# Reading the interface of a minibinder against ABCG3

The starting design is a helical minibinder of 87 residues with no reliably predicted position on its target, ABC transporter G family member 3 (ABCG3) from Arabidopsis thaliana. All structures and binding effects here are computed, not measured.

Target sequence: IAWKDLTVTMKGKRKYSDKVVKSSNGYAFPGTMTVIMGPAKSGKSTLLRALAGRLPPSAKMYGEVFVNGSKSHMPYGSYGFVERETQLIGSLTVREFLYYSALLQLPGFLFQKRSVVEDAIQAMSLSDYANKLIGGHCYMKGLRSGERRRVSIARELVMRPHILFIDEPLYHLDSVSALLMMVTLKKLASMGCTLVFTIYQSSTEVFGLFDRICLLSNGNTLFFGETLACLQHFSNAGFPCPI

Starting binder: SPEDEIELARKEIRLTRELWRALLLAQQGDPEEALRKIEDLEREIEELEDKIGKYSPLRAKYLREEVEKLRERIEYIRKIIEELLRE

Backbone model:
């Protein structure tokens, strides 16, 4: 996927249009992790949604988005989008949640869906948790936030997407859980899934796992390139290591 | 007591699992039986809501929230099953 001169405006009060993303350019190669980094109000979530075709009705996109060299939007069902917060069903086990999600979302109920669910469990390193209750809201302790986040991603993997967009995969994770999430995503990318996601901050260890960086500030793309080329700019961009 | 709340939570978990089994049954070709199971679930959740209603509004807040979500899911799945019956 690639984008050129991508501008997104949002309808403000009194019909003013605010430019949230300003002439952004970039690309993500197949099977890689491309991260959109920036502080609050940088436009990173808006850029992510523009690339995924998930902009709200109040937004307008200008510029071009290319998928495999074509100016078309991605085919229906070929991509996944993981929201910042995903509603899980705490009264189900991980396997049950993924299976019933597959029953609701996949076309042609005659298709056997057990295999897709087991693949998603394995891809997100959930095998040890598959028969555990998701929990989190009752008197019984359930999955921790890292495992819950992996379940939310596994739900999207049931659709077998070629490209996966993730809004803040590290949201509310401690540093150990964040590192494990990124290692898991790196492995997922190496198996052929193209990953594009947003982050607010990263540790030095997590930063080293990214293939490409799109650094945003106030809607402007301050840097786009490979992680190695970005290392000298990382400290200048104000992305300190978390504790 | 905490044990009483745990027992009600276990019932909510069982009802949630039975709801999703009813959806599976409908998709396997028996939407009439699935609808009967939904009707049973609607009676059982009403009993569960009545028992929780004996607590003060702040007690068992998380269980109340889970039961409210379950009622919404039952309504959603019922509509899916009813569409299968019309076809």
């Amino acid at each position: 996927i690639a984008w050129k001169d991508l501008t997104v405006t949002m309808k403000g009060k009194r019909k003013y249009s605010d430019k949230v993303v300003k002439s952004s350019n970039g690309y993500a190669f197949p099977g890689t992790m491309t991260v959109i980094m920036g502080p609050a109000k940088s436009g990173k979530s808006t850029l992510l949604r523009a690339l995924a075709g998930r902009l709200p009705p109040s937004a307008k996109m200008y510029g071009e988005v290319f998928v495999n060299g074509s100016k078309s939007h991605m085919p229906y069902g070929s991509y996944g989008f993981v929201e910042r917060e995903t509603q899980l069903i705490g009264s189900l086990t991980v396997r049950e949640f993924l299976y019933y999600s597959a029953l609701l979302q996949l076309p042609g109920f005659l298709f056997q869906k057990r295999s897709v669910v087991e693949d998603a469990i394995q891809a997100m390193s959930l095998s040890d948790y598959a028969n555990k209750l998701i929990g989190g809201h009752c008197y019984m302790k359930g999955l921790r936030s890292g495992e819950r986040r992996r379940v939310s991603i596994a739900r999207e993997l049931v659709m077998r997407p070629h490209i996966l967009f993730i809004d803040e995969p590290l949201y509310h994770l401690d540093s150990v859980s964040a590192l494990l999430m990124m290692v898991t995503l790196k492995k997922l990318a190496s198996m052929g899934c193209t990953l594009v996601f947003t982050i607010y901050q990263s540790s030095t260890e997590v930063f080293g796992l990214f293939d490409r960086i799109c650094l945003l500030s106030n809607g402007n793309t301050l840097f786009f390139g490979e992680t190695l080329a970005c290392l000298q700019h990382f400290s200048n961009a104000g992305f300190p290591c978390p504790i | 007591s905490p044990e009483d709340e745990i027992e009600l939570a276990r019932k909510e978990i069982r009802l949630t699992r039975e709801l999703w089994r009813a959806l599976l049954l409908a998709q396997q070709g028996d939407p009439e039986e699935a609808l009967r199971k939904i009707e049973d679930l609607e009676r059982e959740i009403e009993e569960l809501e009545d028992k929780i209603g004996k607590y003060s509004p702040l007690r068992a807040k998380y269980l109340r929230e889970e039961v409210e979500k379950l009622r919404e899911r039952i309504e959603y799945i019922r509509k899916i099953i009813e569409e299968l019956l019309r076809e």

Each variant is built from the parent, the best design so far, and compared with it. Mutations are always in the binder.

## Lysine in place of Ala60

Ala60 lies in helix 3, with no contacts that can be assigned. With lysine there, predicted affinity is about the same, and the parent stays. The added positive charge leaves the binder's placement unresolved.

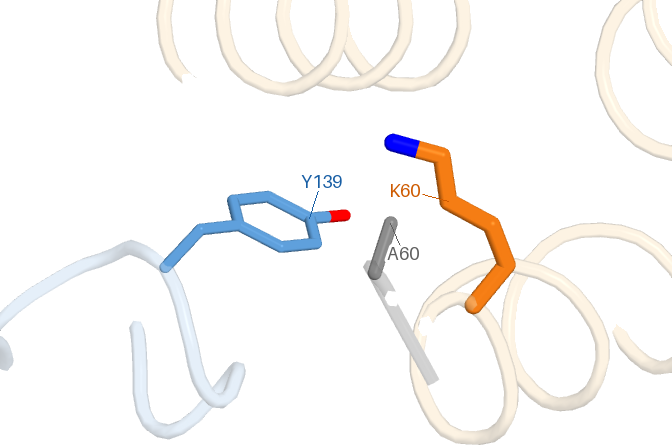
Lysine (orange) in place of Ala60 (gray), with target Tyr139 (blue). Here and below, any dashes link polar atoms that lie close in one sampled model; the text goes by what most predictions agree on, which may be fewer bonds.

## Phenylalanine in place of Trp20, lysine in place of Gln27

Both positions are in helix 1, and neither has a defined partner. Predicted affinity rises, and this variant becomes the parent.

The binder now has a credible placement, with Phe20 against target Leu92 and Tyr100, and Lys27 against target Leu103. The smaller ring may fit this hydrophobic patch better, while lysine's methylene groups can lie along a leucine. Either mutation could be responsible.

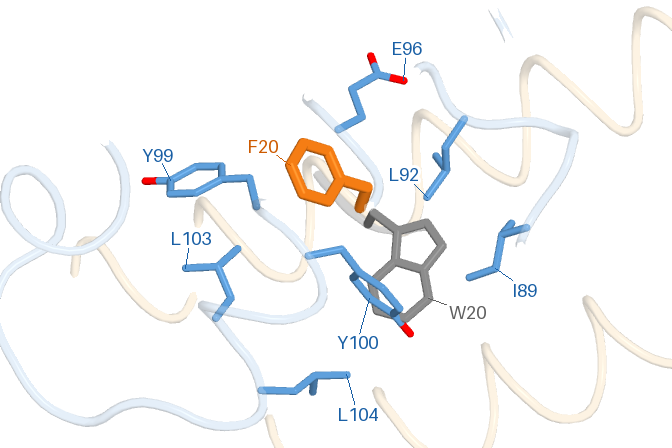
Phenylalanine in place of Trp20, with target residues including Leu92 and Tyr100.

## Valine in place of Glu5, histidine in place of Ile13

In helix 1, Glu5 touches and hydrogen-bonds to target Tyr139, while Ile13 rests on target Ser91 and Met140. The variant is a poorer predicted binder and is dropped.

Val5 still touches Tyr139 but cannot form that bond. His13 keeps isoleucine's partners and hydrogen-bonds to target His137, while binder Glu12 loses its bond to Ser91. The new bonding may not repay the cost of burying a polar ring, though the two mutations cannot be separated.

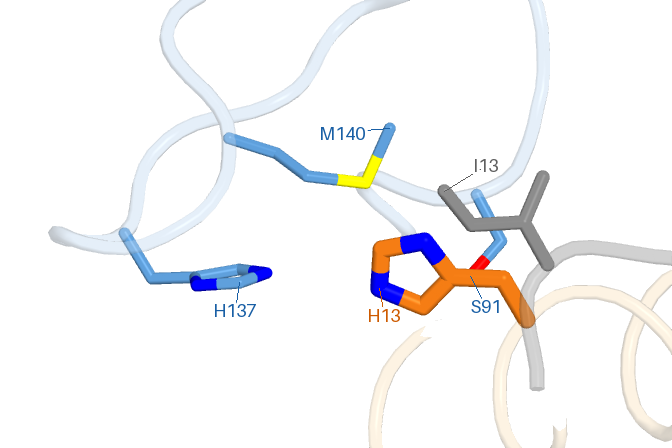
Histidine in place of Ile13, with target Ser91, His137 and Met140.

## Phenylalanine in place of Glu5, isoleucine in place of Thr16, tyrosine in place of Glu66

Glu5 hydrogen-bonds to target Tyr139, Thr16 lies against target Ser91 and Leu92, and Glu66, in helix 3, hydrogen-bonds to target His137. Predicted affinity falls sharply, so the parent stands.

The binder can no longer be placed reliably. Losing two hydrogen bonds to one target loop could explain this, as could crowding by three larger side chains.

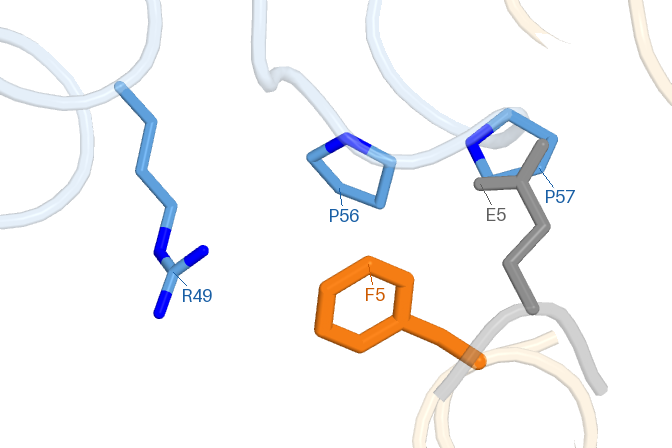
Phenylalanine in place of Glu5, with the parent overlaid on the variant's pose and target Arg49, Pro56 and Pro57 drawn.

## Tryptophan in place of Phe20, serine in place of Leu63

Phe20 sits against target Leu92 and Tyr100; Leu63, in helix 3, has no consistent target partner. Predicted affinity is far lower, and neither mutation is kept.

The placement is uncertain again, as in the earlier designs carrying Trp20, which suggests that tryptophan is too bulky here. Serine might also weaken the binder's own helical packing.

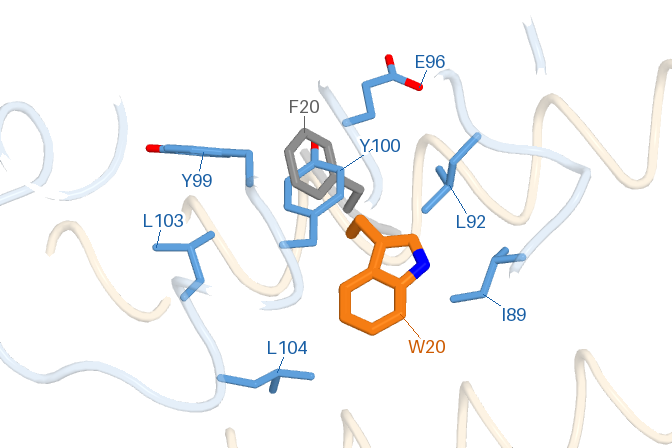
Tryptophan in place of Phe20, with target residues including Ile89, Leu92 and Tyr100.

## Tyrosine in place of Arg17, leucine in place of Arg73

Arg17, in helix 1, forms a salt bridge with target Glu96, and Arg73, in helix 3, leans on target Ile89. This is a much poorer predicted binder, and the parent is retained.

No dependable binding mode emerges. Tyrosine cannot replace arginine's charge, making the lost salt bridge a plausible cause, although Leu73 may contribute.

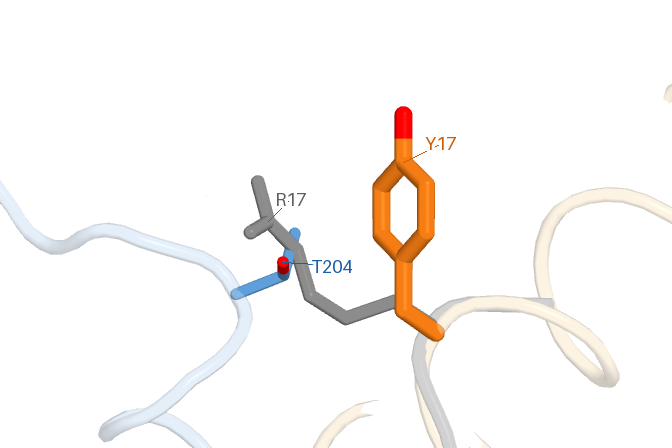
Tyrosine in place of Arg17, with the parent overlaid on the variant's pose and target Thr204 drawn.

## Leucine in place of Glu5, glutamine in place of Ile6, tryptophan in place of Arg73

Glu5 hydrogen-bonds to target Tyr139, which Ile6 only grazes, and Arg73 contacts target Ile89. Predicted affinity is higher, and all three mutations carry forward.

Leu5 and Gln6 both lie against Tyr139, so the glutamate's bond is dispensable in this combination. Trp73 spans target Ile89 and Leu104. Its broad ring plausibly buries more hydrophobic surface, but its share of the gain is unknown.

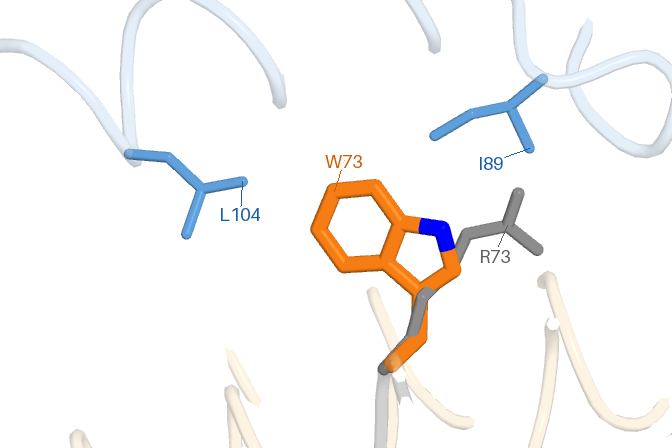
Tryptophan in place of Arg73, with target Ile89 and Leu104.

## Phenylalanine in place of Glu12

Glu12, in helix 1, hydrogen-bonds to target Ser91 and His137. Predicted affinity hardly changes, and the parent keeps glutamate.

Phe12 gives up both bonds and reaches target Tyr139, while binder Leu5 and Gln6 lose touch with that ring. Gains and losses appear to cancel.

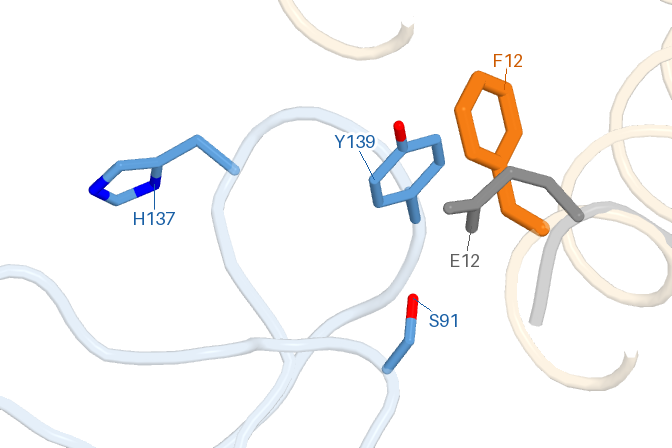
Phenylalanine in place of Glu12, with target Ser91, His137 and Tyr139.

## Methionine in place of Arg17

Arg17 pairs with target Glu96. With methionine as the only mutation, predicted affinity falls steeply, and the variant is discarded.

The binder loses its defined placement. Methionine is long and flexible like arginine but uncharged, so the salt bridge is probably what matters.

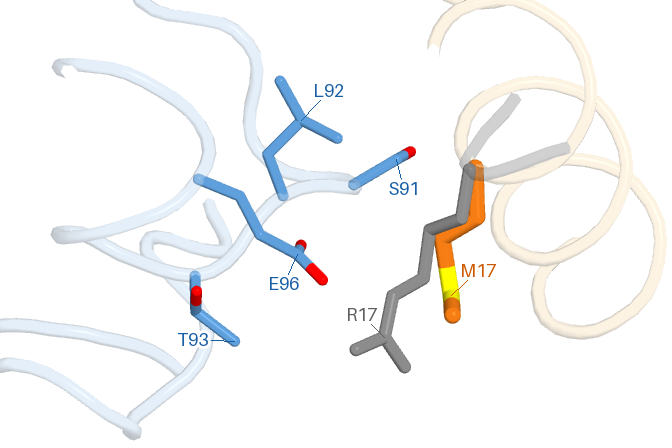
Methionine in place of Arg17, with target Ser91, Leu92, Thr93 and Glu96.

## Tryptophan in place of Leu24

In this parent, Leu24 of helix 1 touches target Tyr99. Predicted affinity stays roughly level, and leucine remains.

Trp24 meets target Leu103 and Leu110, but binder Lys27 loses its contact with Leu103. The site seems to accommodate a large ring without profiting from it.

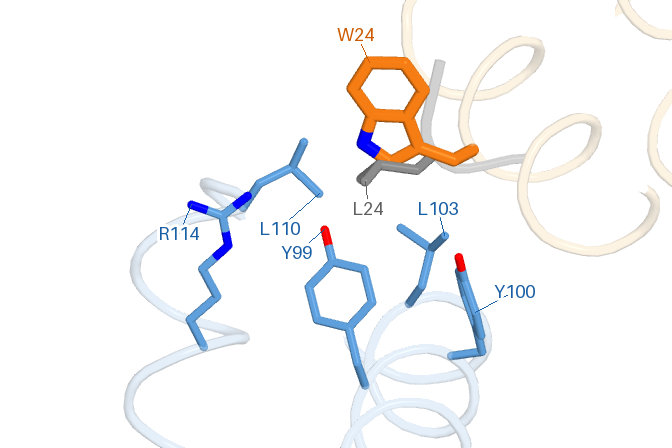
Tryptophan in place of Leu24, with target residues including Tyr99, Leu103 and Leu110.

## Isoleucine in place of Glu12

The parent's Glu12 still bonds to target Ser91 and His137. Isoleucine gives a better predicted binder, which becomes the parent.

Ile12 settles against target Met140. Nearby, binder Ala9 gains contact with target Tyr139 and Met140, and binder Gln6 hydrogen-bonds to the backbone of Tyr139. Unlike phenylalanine, isoleucine leaves Leu5 and Gln6 engaged, suggesting that hydrophobicity helps here when the shape fits.

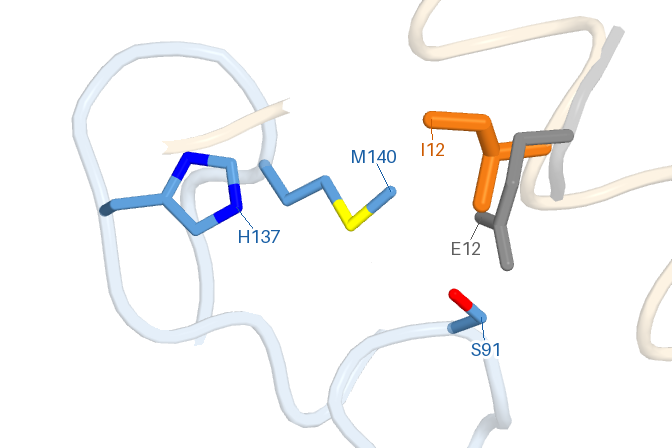
Isoleucine in place of Glu12, with target Ser91, His137 and Met140.

## Lysine in place of Phe20, tyrosine in place of Leu24

Phe20 now nestles among target Ile89, Leu92 and Tyr100, and Leu24 contacts target Leu103 and Leu110. Predicted affinity is much lower, leaving the parent unchanged.

The variant has no trustworthy placement. Burying lysine's charge in a hydrophobic patch is the likelier problem, since position 24 tolerates tryptophan, but tyrosine is untested alone.

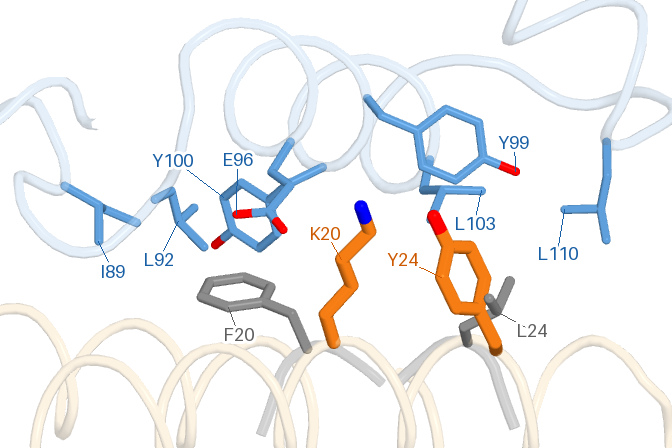
Lysine in place of Phe20 and tyrosine in place of Leu24, with target residues including Leu92, Tyr100, Leu103 and Leu110.

## Glutamate in place of Arg17, methionine in place of Gln28

Arg17 bridges to target Glu96, and Gln28, further along helix 1, touches target Leu110. The result is a far poorer predicted binder, which is set aside.

Once more the placement is unresolved. Glutamate removes the salt bridge and may repel Glu96, consistent with the other replacements of Arg17. The effect of Met28 cannot be distinguished.

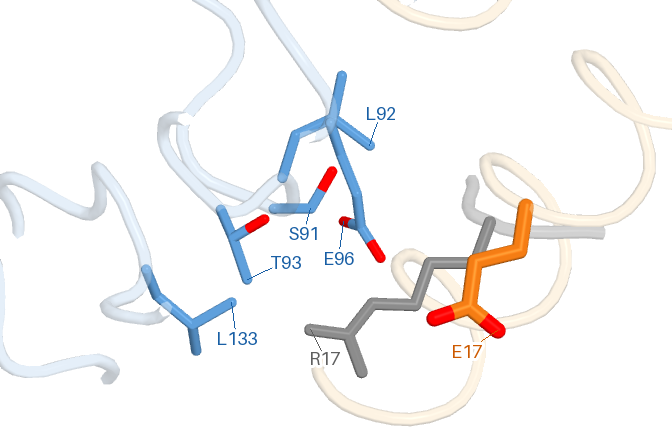
Glutamate in place of Arg17, with target residues including Thr93, Glu96 and Leu133.

## Valine in place of Arg21, leucine in place of Tyr62

Arg21, in helix 1, only brushes target Tyr100, whereas Tyr62, in helix 3, covers target His137, Cys138 and Tyr139. Predicted affinity falls a long way, and the parent is kept.

Val21 remains marginal, Leu62 reaches only Cys138, and binder Gln6 loses its hold on Tyr139. Reduced coverage of this loop may be responsible, though valine also favors helices less than arginine does.

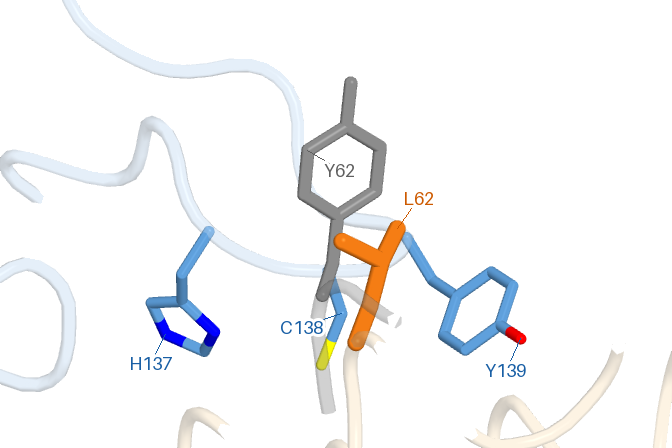
Leucine in place of Tyr62, with target His137, Cys138 and Tyr139.

## The resulting design

The best design overall is the variant with isoleucine in place of Glu12, which also inherits Leu5, Gln6, Phe20, Lys27 and Trp73. Its predicted affinity is far higher than the starting design's, and its interface is modelled with moderate confidence.

Final binder: SPEDLQELARKIIRLTRELFRALLLAKQGDPEEALRKIEDLEREIEELEDKIGKYSPLRAKYLREEVEKLREWIEYIRKIIEELLRE

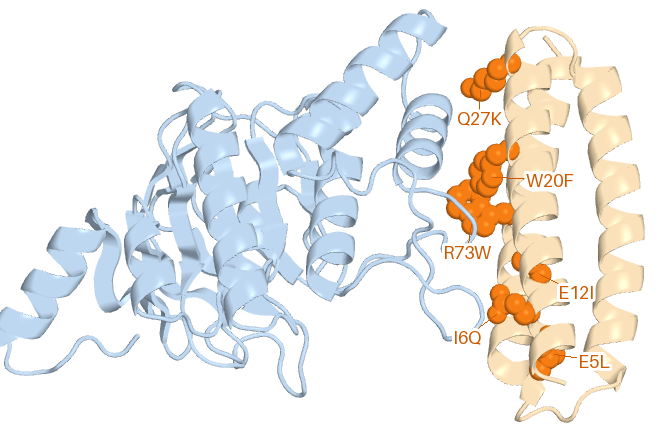
The final complex, with the target pale blue, the binder pale orange and side chains that differ from the start as orange spheres.

## What ABCG3 wants from a binder

The predictions favor an interface built on helices 1 and 3. The clearest preference is for binder Arg17 opposite target Glu96. Beside it, the target's hydrophobic surface, including Ile89, Leu92, Tyr100, Leu103 and Leu104, suits phenylalanine at binder position 20, leucine or tryptophan at 24, lysine's long chain at 27 and tryptophan at 73. Support for positions 20, 27 and 73 comes only from combined mutations.

At the target loop from His137 to Met140, the predictions favor aliphatic side chains at binder positions 5, 12 and 13, hydrogen bonding from Gln6 and Glu66, and the ring of Tyr62.

They argue against removing or reversing the charge at 17 and, less certainly, against tryptophan or lysine at 20, histidine at 13 and a smaller side chain at 62. Large rings at 12 or 24 bring no predicted gain.